User: A tyrosine on a loop of my target, a peptidoglycan-binding protein, meets two helices of a 69-residue minibinder.

Target: MVGPDTWRALVTGSSGGSGGSSGLLTHSQAAAKFSAAGITWSSSGGCSDRNSSACTSFDGLRQASADGAVALRGASGCALNITGGTETGHASGTYSHWNGYKLDFAMTSCLTNYVTGTFPYSGKRGDGASLYTAPSGNVYANEGSHWDVTFLN

Starting binder: QQNYSASDLDEIDELFKYIYHVVKYKKDKRIKRELIRIYKEYKRLRKQGLISAEEAVEMFEEFVKLLRQ

A model of the two together, with the target as the first chain:
């Protein structure tokens, strides 16, 4: 019999994780993976509280999203600085920041050259953001001040 | 009870559209044909108002899973 916790896992963006028991990471687990890969992060509030929009949090980040960011670091060779994770204040949705599908990366010429030179252009969003899509299904949106990446790998 | 809303359908419409652009680079013709079939069926159901947000999520995730193969 399927209990309440099973449907909550489906609703909260729990994945059928590989390499981990739940597929979702704590902030400390994700931060350790990022630090090991030389990825940095920052927030306007200098904090990691998931319930503050001024913070950058990785609590509840999908392992697949963290692995995707590490892969991006290795493949691009670019310095990566994450400016948005699972914290509140982002658009709602199934494939949202809150549900652990998205990370924001600070805009740099290195990252922009890598994304636009490696992945096919896949359209323009209604707000004007240019989109590039990797073969994995990862979608890169140029939002001007940052790259918003949806990790579907 | 659905945990999805009408705005979830708009989200899926946009993601599906962007990811569909890379189907033309798929080398496996059987996989490419199936990806095209899924997208066309999704578009048909969406236009007819015959798909719930939950069903759209299921179709989209099936599509992405197949794309990665």
């Amino acid at each position: 019999m399927v209990g309440p916790d099973t449907w909550r896992a489906l609703v909260t963006g729990s994945s059928g994780g590989s390499g981990g028991s739940s597929g979702l990471l704590t902030h400390s687990q994700a931060a350790a993976k990022f630090s090991a890969a030389g990825i940095t992060w920052s927030s306007s509030g200098g904090c990691s509280d998931r319930n503050s929009s001024a913070c950058t949090s990785f609590d509840g980040l999908r392992q697949a999203s963290a692995d995707g960011a590490v892969a991006l670091r290795g493949a691009s060779g670019c310095a990566l600085n994450i400016t948005g994770g699972t914290e509140t204040g982002h658009a709602s949705g199934t494939y949202s920041h809150w549900n652990g599908y998205k990370l924001d990366f600070a805009m740099t010429s290195c990252l922009t050259n890598y994304v636009t030179g490696t992945f096919p252009y896949s359209g323009k969003r209604g707000d004007g953001a240019s989109l590039y899509t990797a073969p994995s299904g990862n979608v890169y949106a140029n939002e001007g001040s940052h790259w918003d990446v949806t990790f579907l790998n | 009870q659905q945990n999805y809303s009408a705005s979830d359908l708009d989200e899926i419409d946009e993601l599906f559209k962007y990811i569909y652009h890379v189907v033309k680079y798929k080398k496996d013709k059987r996989i490419k044909r199936e990806l095209i079939r899924i997208y066309k069926e999704y578009k048909r159901l969406r236009k007819q108002g015959l798909i719930s947000a939950e069903e759209a999520v299921e179709m989209f995730e099936e599509f992405v899973k197949l794309l990665r193969q």

Model: That is the target's Y95, contacted by binder helices 1 and 3, which also reach its L131, T133, V139 and L152. All structures and binding outcomes here are computer predictions, not measurements. Each mutant is compared with the parent, the best design so far.

User: The binder's H21, in helix 1, rests against target S122. What's the likely effect of H21L?

Model: Likely no real change in binding. Leucine also reaches S122, suggesting that this contact doesn't need histidine's polar ring.

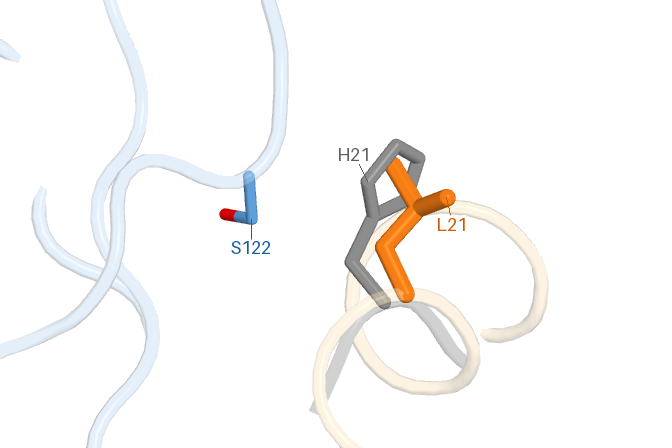
H21L beside target S122, with the old side chain gray, the new one orange and target residues blue. These views use one predicted model apiece and draw its polar contacts as dashes; the text counts only contacts that most of the models share.

User: Further along helix 1, Y25 lies against target P120. Would you expect Y25F to help engagement?

Model: No, predicted engagement seems unaffected. Phenylalanine keeps a ring on P120, so the hydroxyl probably adds little.

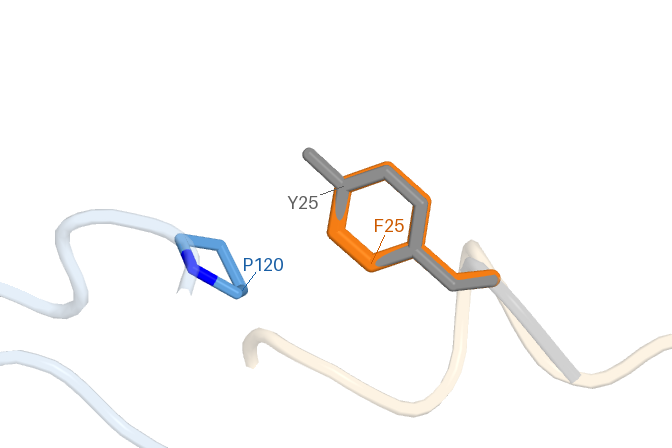
Y25F near target P120, with the old binder laid onto the new pose.

User: Y18, also in helix 1, contacts target L131. Should I prioritize Y18Q?

Model: No, deprioritize it; predicted binding falls. Glutamine still meets L131, but binder E61 loses its packing against target Y95. A polar amide may be a poor partner for the hydrophobic surface around L131.

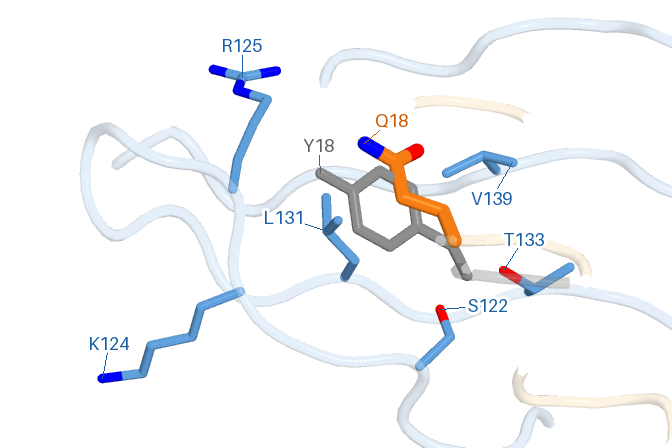
Y18Q among target S122, L131, T133 and V139.

User: N3, in a binder loop, has no lasting contact with the target. If we introduce N3G, should we expect improvement?

Model: No, expect no meaningful change. Glycine makes no stable contact either, as fits a position outside the interface.

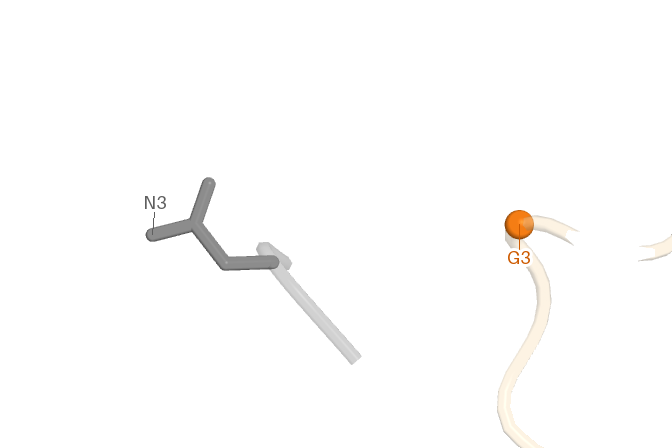
N3G, with the old binder laid onto the new pose and no target residue close enough to draw.

User: Back to the binder's H21 on target S122. Give me a call on H21Y: keep, cut, or indifferent?

Model: Indifferent; predicted binding is flat. Tyrosine sits against the same serine, and its larger ring finds no additional partner.

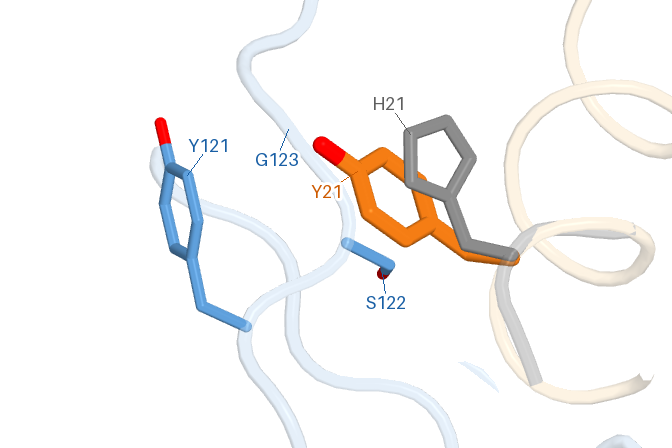
H21Y by target Y121, S122 and G123, with the old binder laid onto the new pose.

User: L15, in helix 1, presses against target Y95. What's the likely effect of L15P?

Model: Likely a large loss in binding. The mutant can't be placed reliably on the target. Proline lacks the backbone NH that a helix needs for hydrogen bonding, so it probably distorts helix 1 as well as removing leucine's contact.

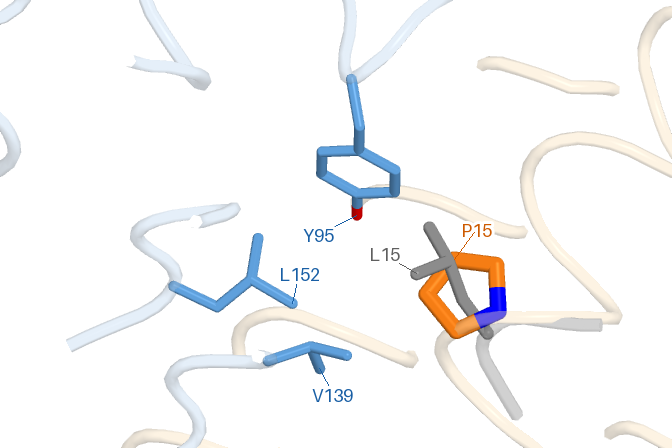
L15P with target Y95, V139 and L152.

User: One turn earlier, the binder's I12 only grazes target Y95. Would you expect I12E to help?

Model: No, it should hinder engagement severely, and no dependable bound arrangement emerges. Losing so light a contact hardly explains that. Isoleucine may support the binder's own hydrophobic core, where a charge would be costly.

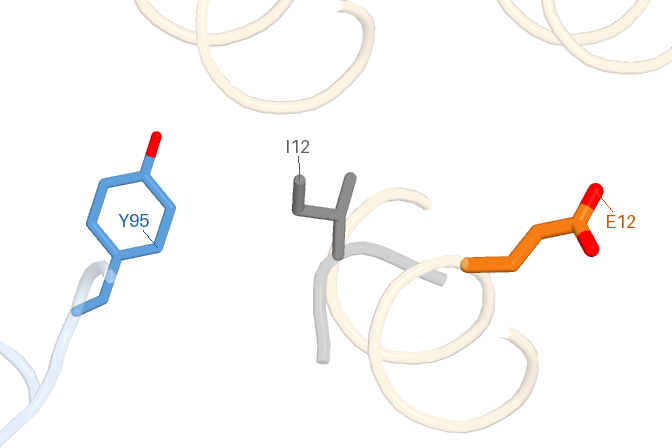
I12E near target Y95, with the mutant laid onto the parent's pose.

User: V57, in helix 3, brushes target T94 and Y95. Should I prioritize V57L?

Model: No, deprioritize it; predicted binding falls sharply. Leucine contacts target W7 and Y95, but the binder shifts and its V64 comes off target L152. The new side chain seems to gain local contact at the expense of the overall fit.

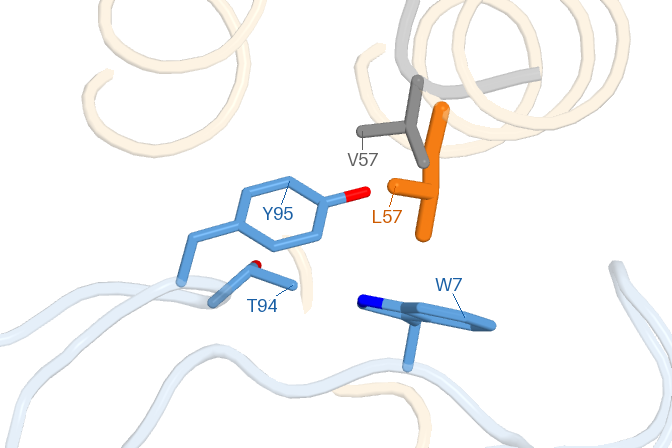
V57L with target W7, T94 and Y95.

User: E62, in helix 3, has no consistent partner on the target. If we introduce E62Y, should the binder improve?

Model: Yes, improvement is expected, and this mutant becomes the parent. Tyrosine lies against W7 and V11 on a target helix. Its aromatic ring probably covers hydrophobic surface that charged glutamate is ill suited to use.

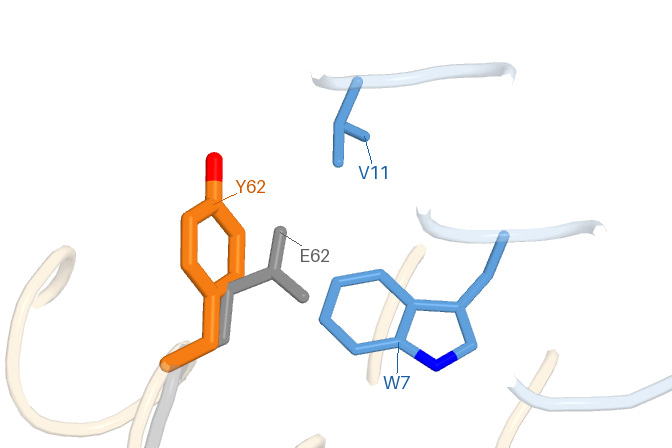
E62Y by target W7 and V11, with the old binder laid onto the new pose.

User: L67, late in helix 3, lightly touches target P135 and G137. Keep, cut, or indifferent on L67D?

Model: Cut; predicted binding is far worse. Aspartate retains those light contacts, but binder I19 loses target T133 and V139, and binder Y62 loses target W7. New contacts from binder E55 to W7 and binder R68 to the target's N153 backbone don't compensate. A short, charged residue may unsettle how the binder's helices sit together.

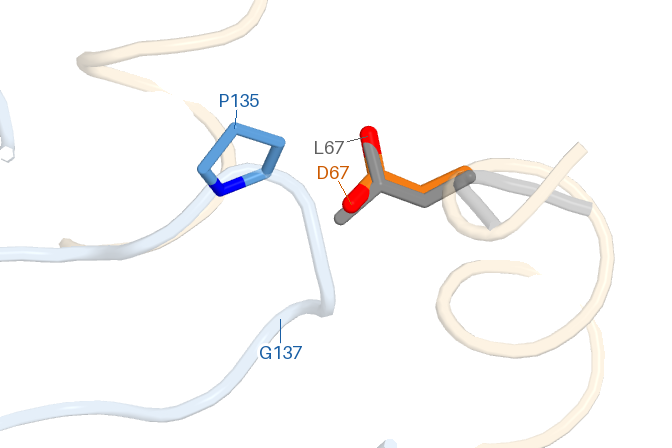
L67D beside target P135 and G137.

User: In helix 2, L45 rests on target G3 and P4. What's the likely effect of L45F?

Model: Likely no real change. Phenylalanine keeps both contacts and adds target V2, but covering more of this end of the target apparently brings little.

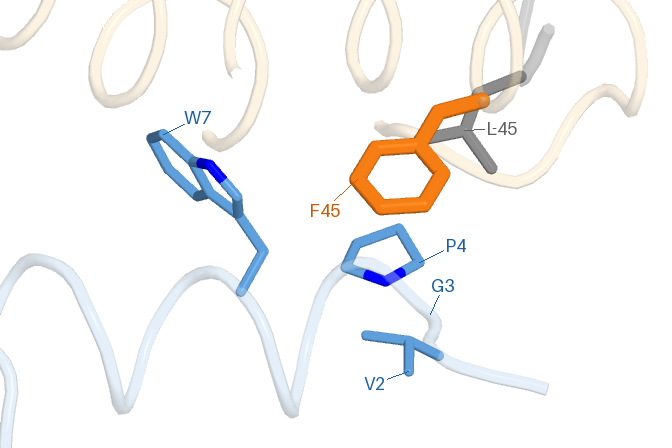
L45F with target V2, G3, P4 and W7.

User: R68, at the end of helix 3, contacts target S136 and N153 and hydrogen-bonds to the L152 backbone. Would you expect R68Q to help?

Model: Yes, it should help, and it joins E62Y in the parent. Glutamine keeps those contacts and adds a hydrogen bond to the target's S136 backbone, although binder I19 leaves target T133. The shorter amide, which can both donate and accept hydrogen bonds, seems well suited to bridging the two stretches of backbone.

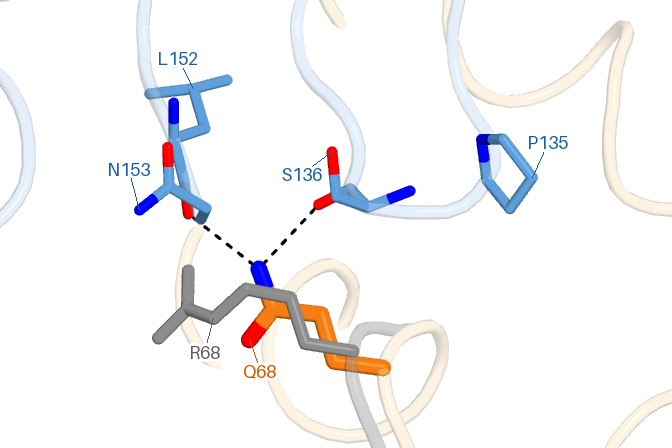
R68Q among target P135, S136, L152 and N153.

User: Consider the binder's V57 again, just touching target T94 and Y95. Should I prioritize V57F?

Model: No, deprioritize it; predicted binding falls. Phenylalanine makes fuller contact with both, but binder E61 no longer packs against Y95. With both larger replacements losing, space here looks limited, though size alone can't explain why leucine suffers the greater drop.

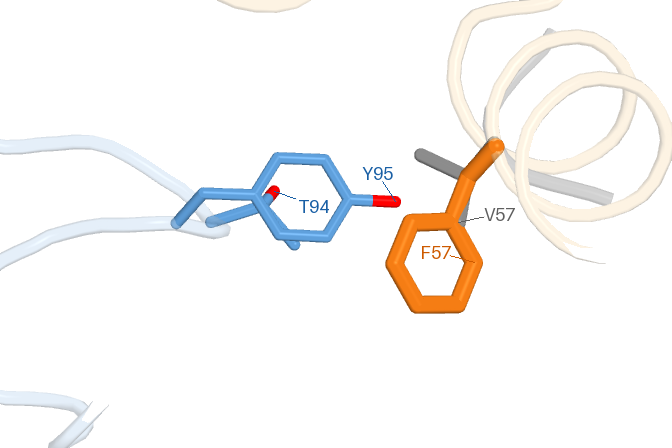
V57F beside target T94 and Y95.

User: E11, in helix 1, lies against target G93 and T94 and hydrogen-bonds to the T94 and Y95 backbone. Should we expect improvement from E11D?

Model: No, expect a steep decline. Aspartate keeps only the bond to Y95, and binder Q68 loses contact with target N153. The charge is the same, so reach is the likely issue: one methylene shorter, the side chain seems unable to engage the whole loop.

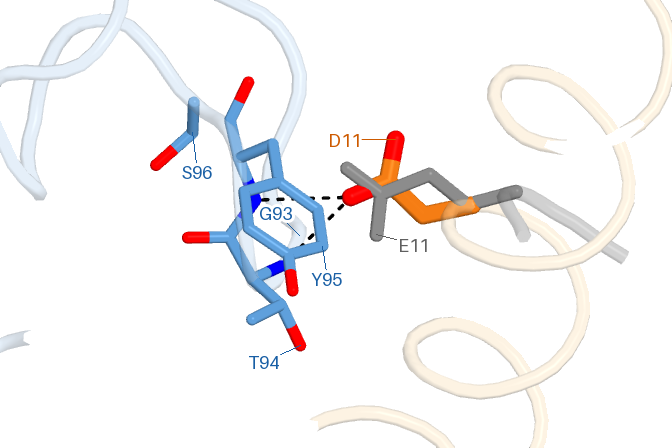
E11D with target G93, T94, Y95 and S96.

User: V64, in helix 3, sits against target L152. What's your call on V64A?

Model: Cut; predicted binding worsens greatly. Alanine scarcely reaches L152. Elsewhere, binder I19 trades target V139 for T133, while binder Y18 and E58 pick up target V139 and W7, respectively. Removing two methyl groups probably leaves a hydrophobic gap that these adjustments can't make up for.

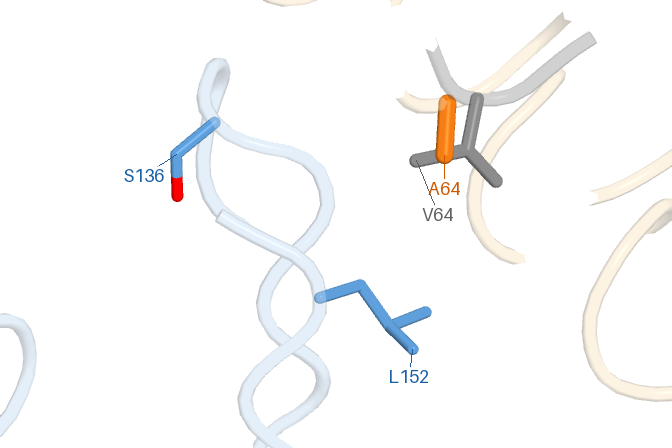
V64A near target S136 and L152.

User: E58, in helix 3, leans on target V11. What's the likely effect of E58K?

Model: Likely no real change. Lysine only skims V11, so neither that contact nor the sign of the charge appears decisive in this parent.

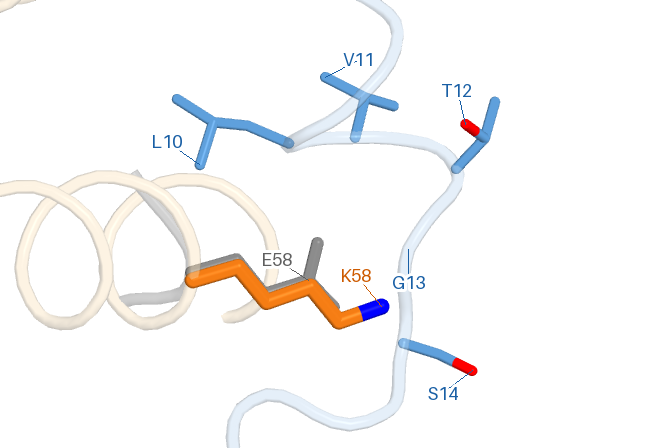
E58K alongside target L10, V11, T12, G13 and S14.

User: In the current parent, binder H21 touches target S122 and hydrogen-bonds to the Y121 backbone. Would you expect H21K to help?

Model: No, predicted engagement is about the same. Lysine keeps the S122 contact without the hydrogen bond, and binder V22 gains contact with target P120. The position seems to accept quite different chemistries.

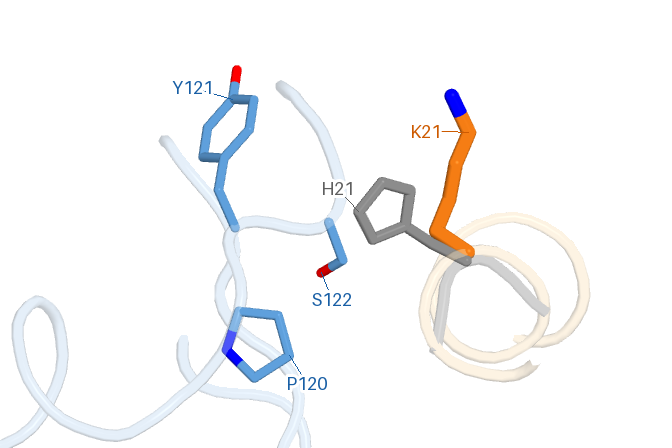
H21K by target P120, Y121 and S122.

User: The binder's Y18 still rests on target L131. Should I prioritize Y18A?

Model: Yes, prioritize it; predicted binding rises, and the mutation is carried forward. Alanine only brushes target S122, L131, T133 and V139. However, binder E14 and H21 gain hydrogen bonds to the backbone of target G126 and S122, respectively, and binder L15 reaches V139, while binder Q68 loses its packing against target S136. A small, nonpolar residue may let helix 1 settle closer, which the longer, polar glutamine presumably cannot.

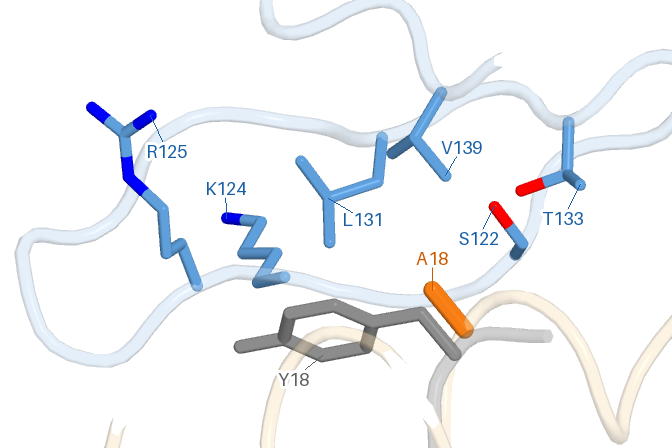
Y18A among target S122, L131, T133 and V139.

User: Which design comes out best overall, and what does this target want from a binder?

Model: The best is Y18A/E62Y/R68Q, with a confidently modelled interface and far better predicted binding than the starting binder.

Final sequence: QQNYSASDLDEIDELFKAIYHVVKYKKDKRIKRELIRIYKEYKRLRKQGLISAEEAVEMFEYFVKLLQQ

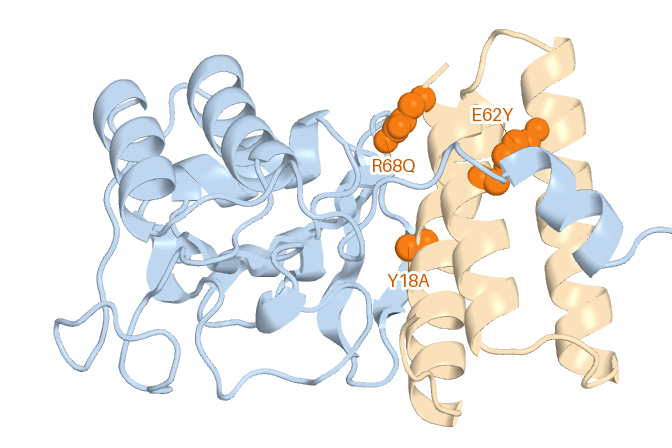
The whole final complex, with the target pale blue, the binder pale orange and the side chains of Y18A/E62Y/R68Q as orange spheres.

The predictions favor a binder anchored around the target's Y95 and L152. In helix 1, that means glutamate at position 11, long enough to bond to the backbone of both T94 and Y95, and leucine at 15 against Y95 and V139. In helix 3, it means valine at 64 against L152. Binder I19, F60 and E61 also line this interface, though no mutant tests them directly.

Around those anchors, the predictions favor a small alanine at binder position 18, an aromatic tyrosine at 62 facing the target helix that carries V11, and glutamine at 68 bridging the target's S136 and L152 backbone. Binder positions 3, 21, 25, 45 and 58 tolerate the replacements tried without gaining from them.

They disfavor proline at binder position 15, shorter side chains at 11 and 64, and glutamine at 18. Light contact is also no guarantee that a residue is free to change: keep 12 and 67 hydrophobic rather than acidic, and avoid enlarging the valine at 57.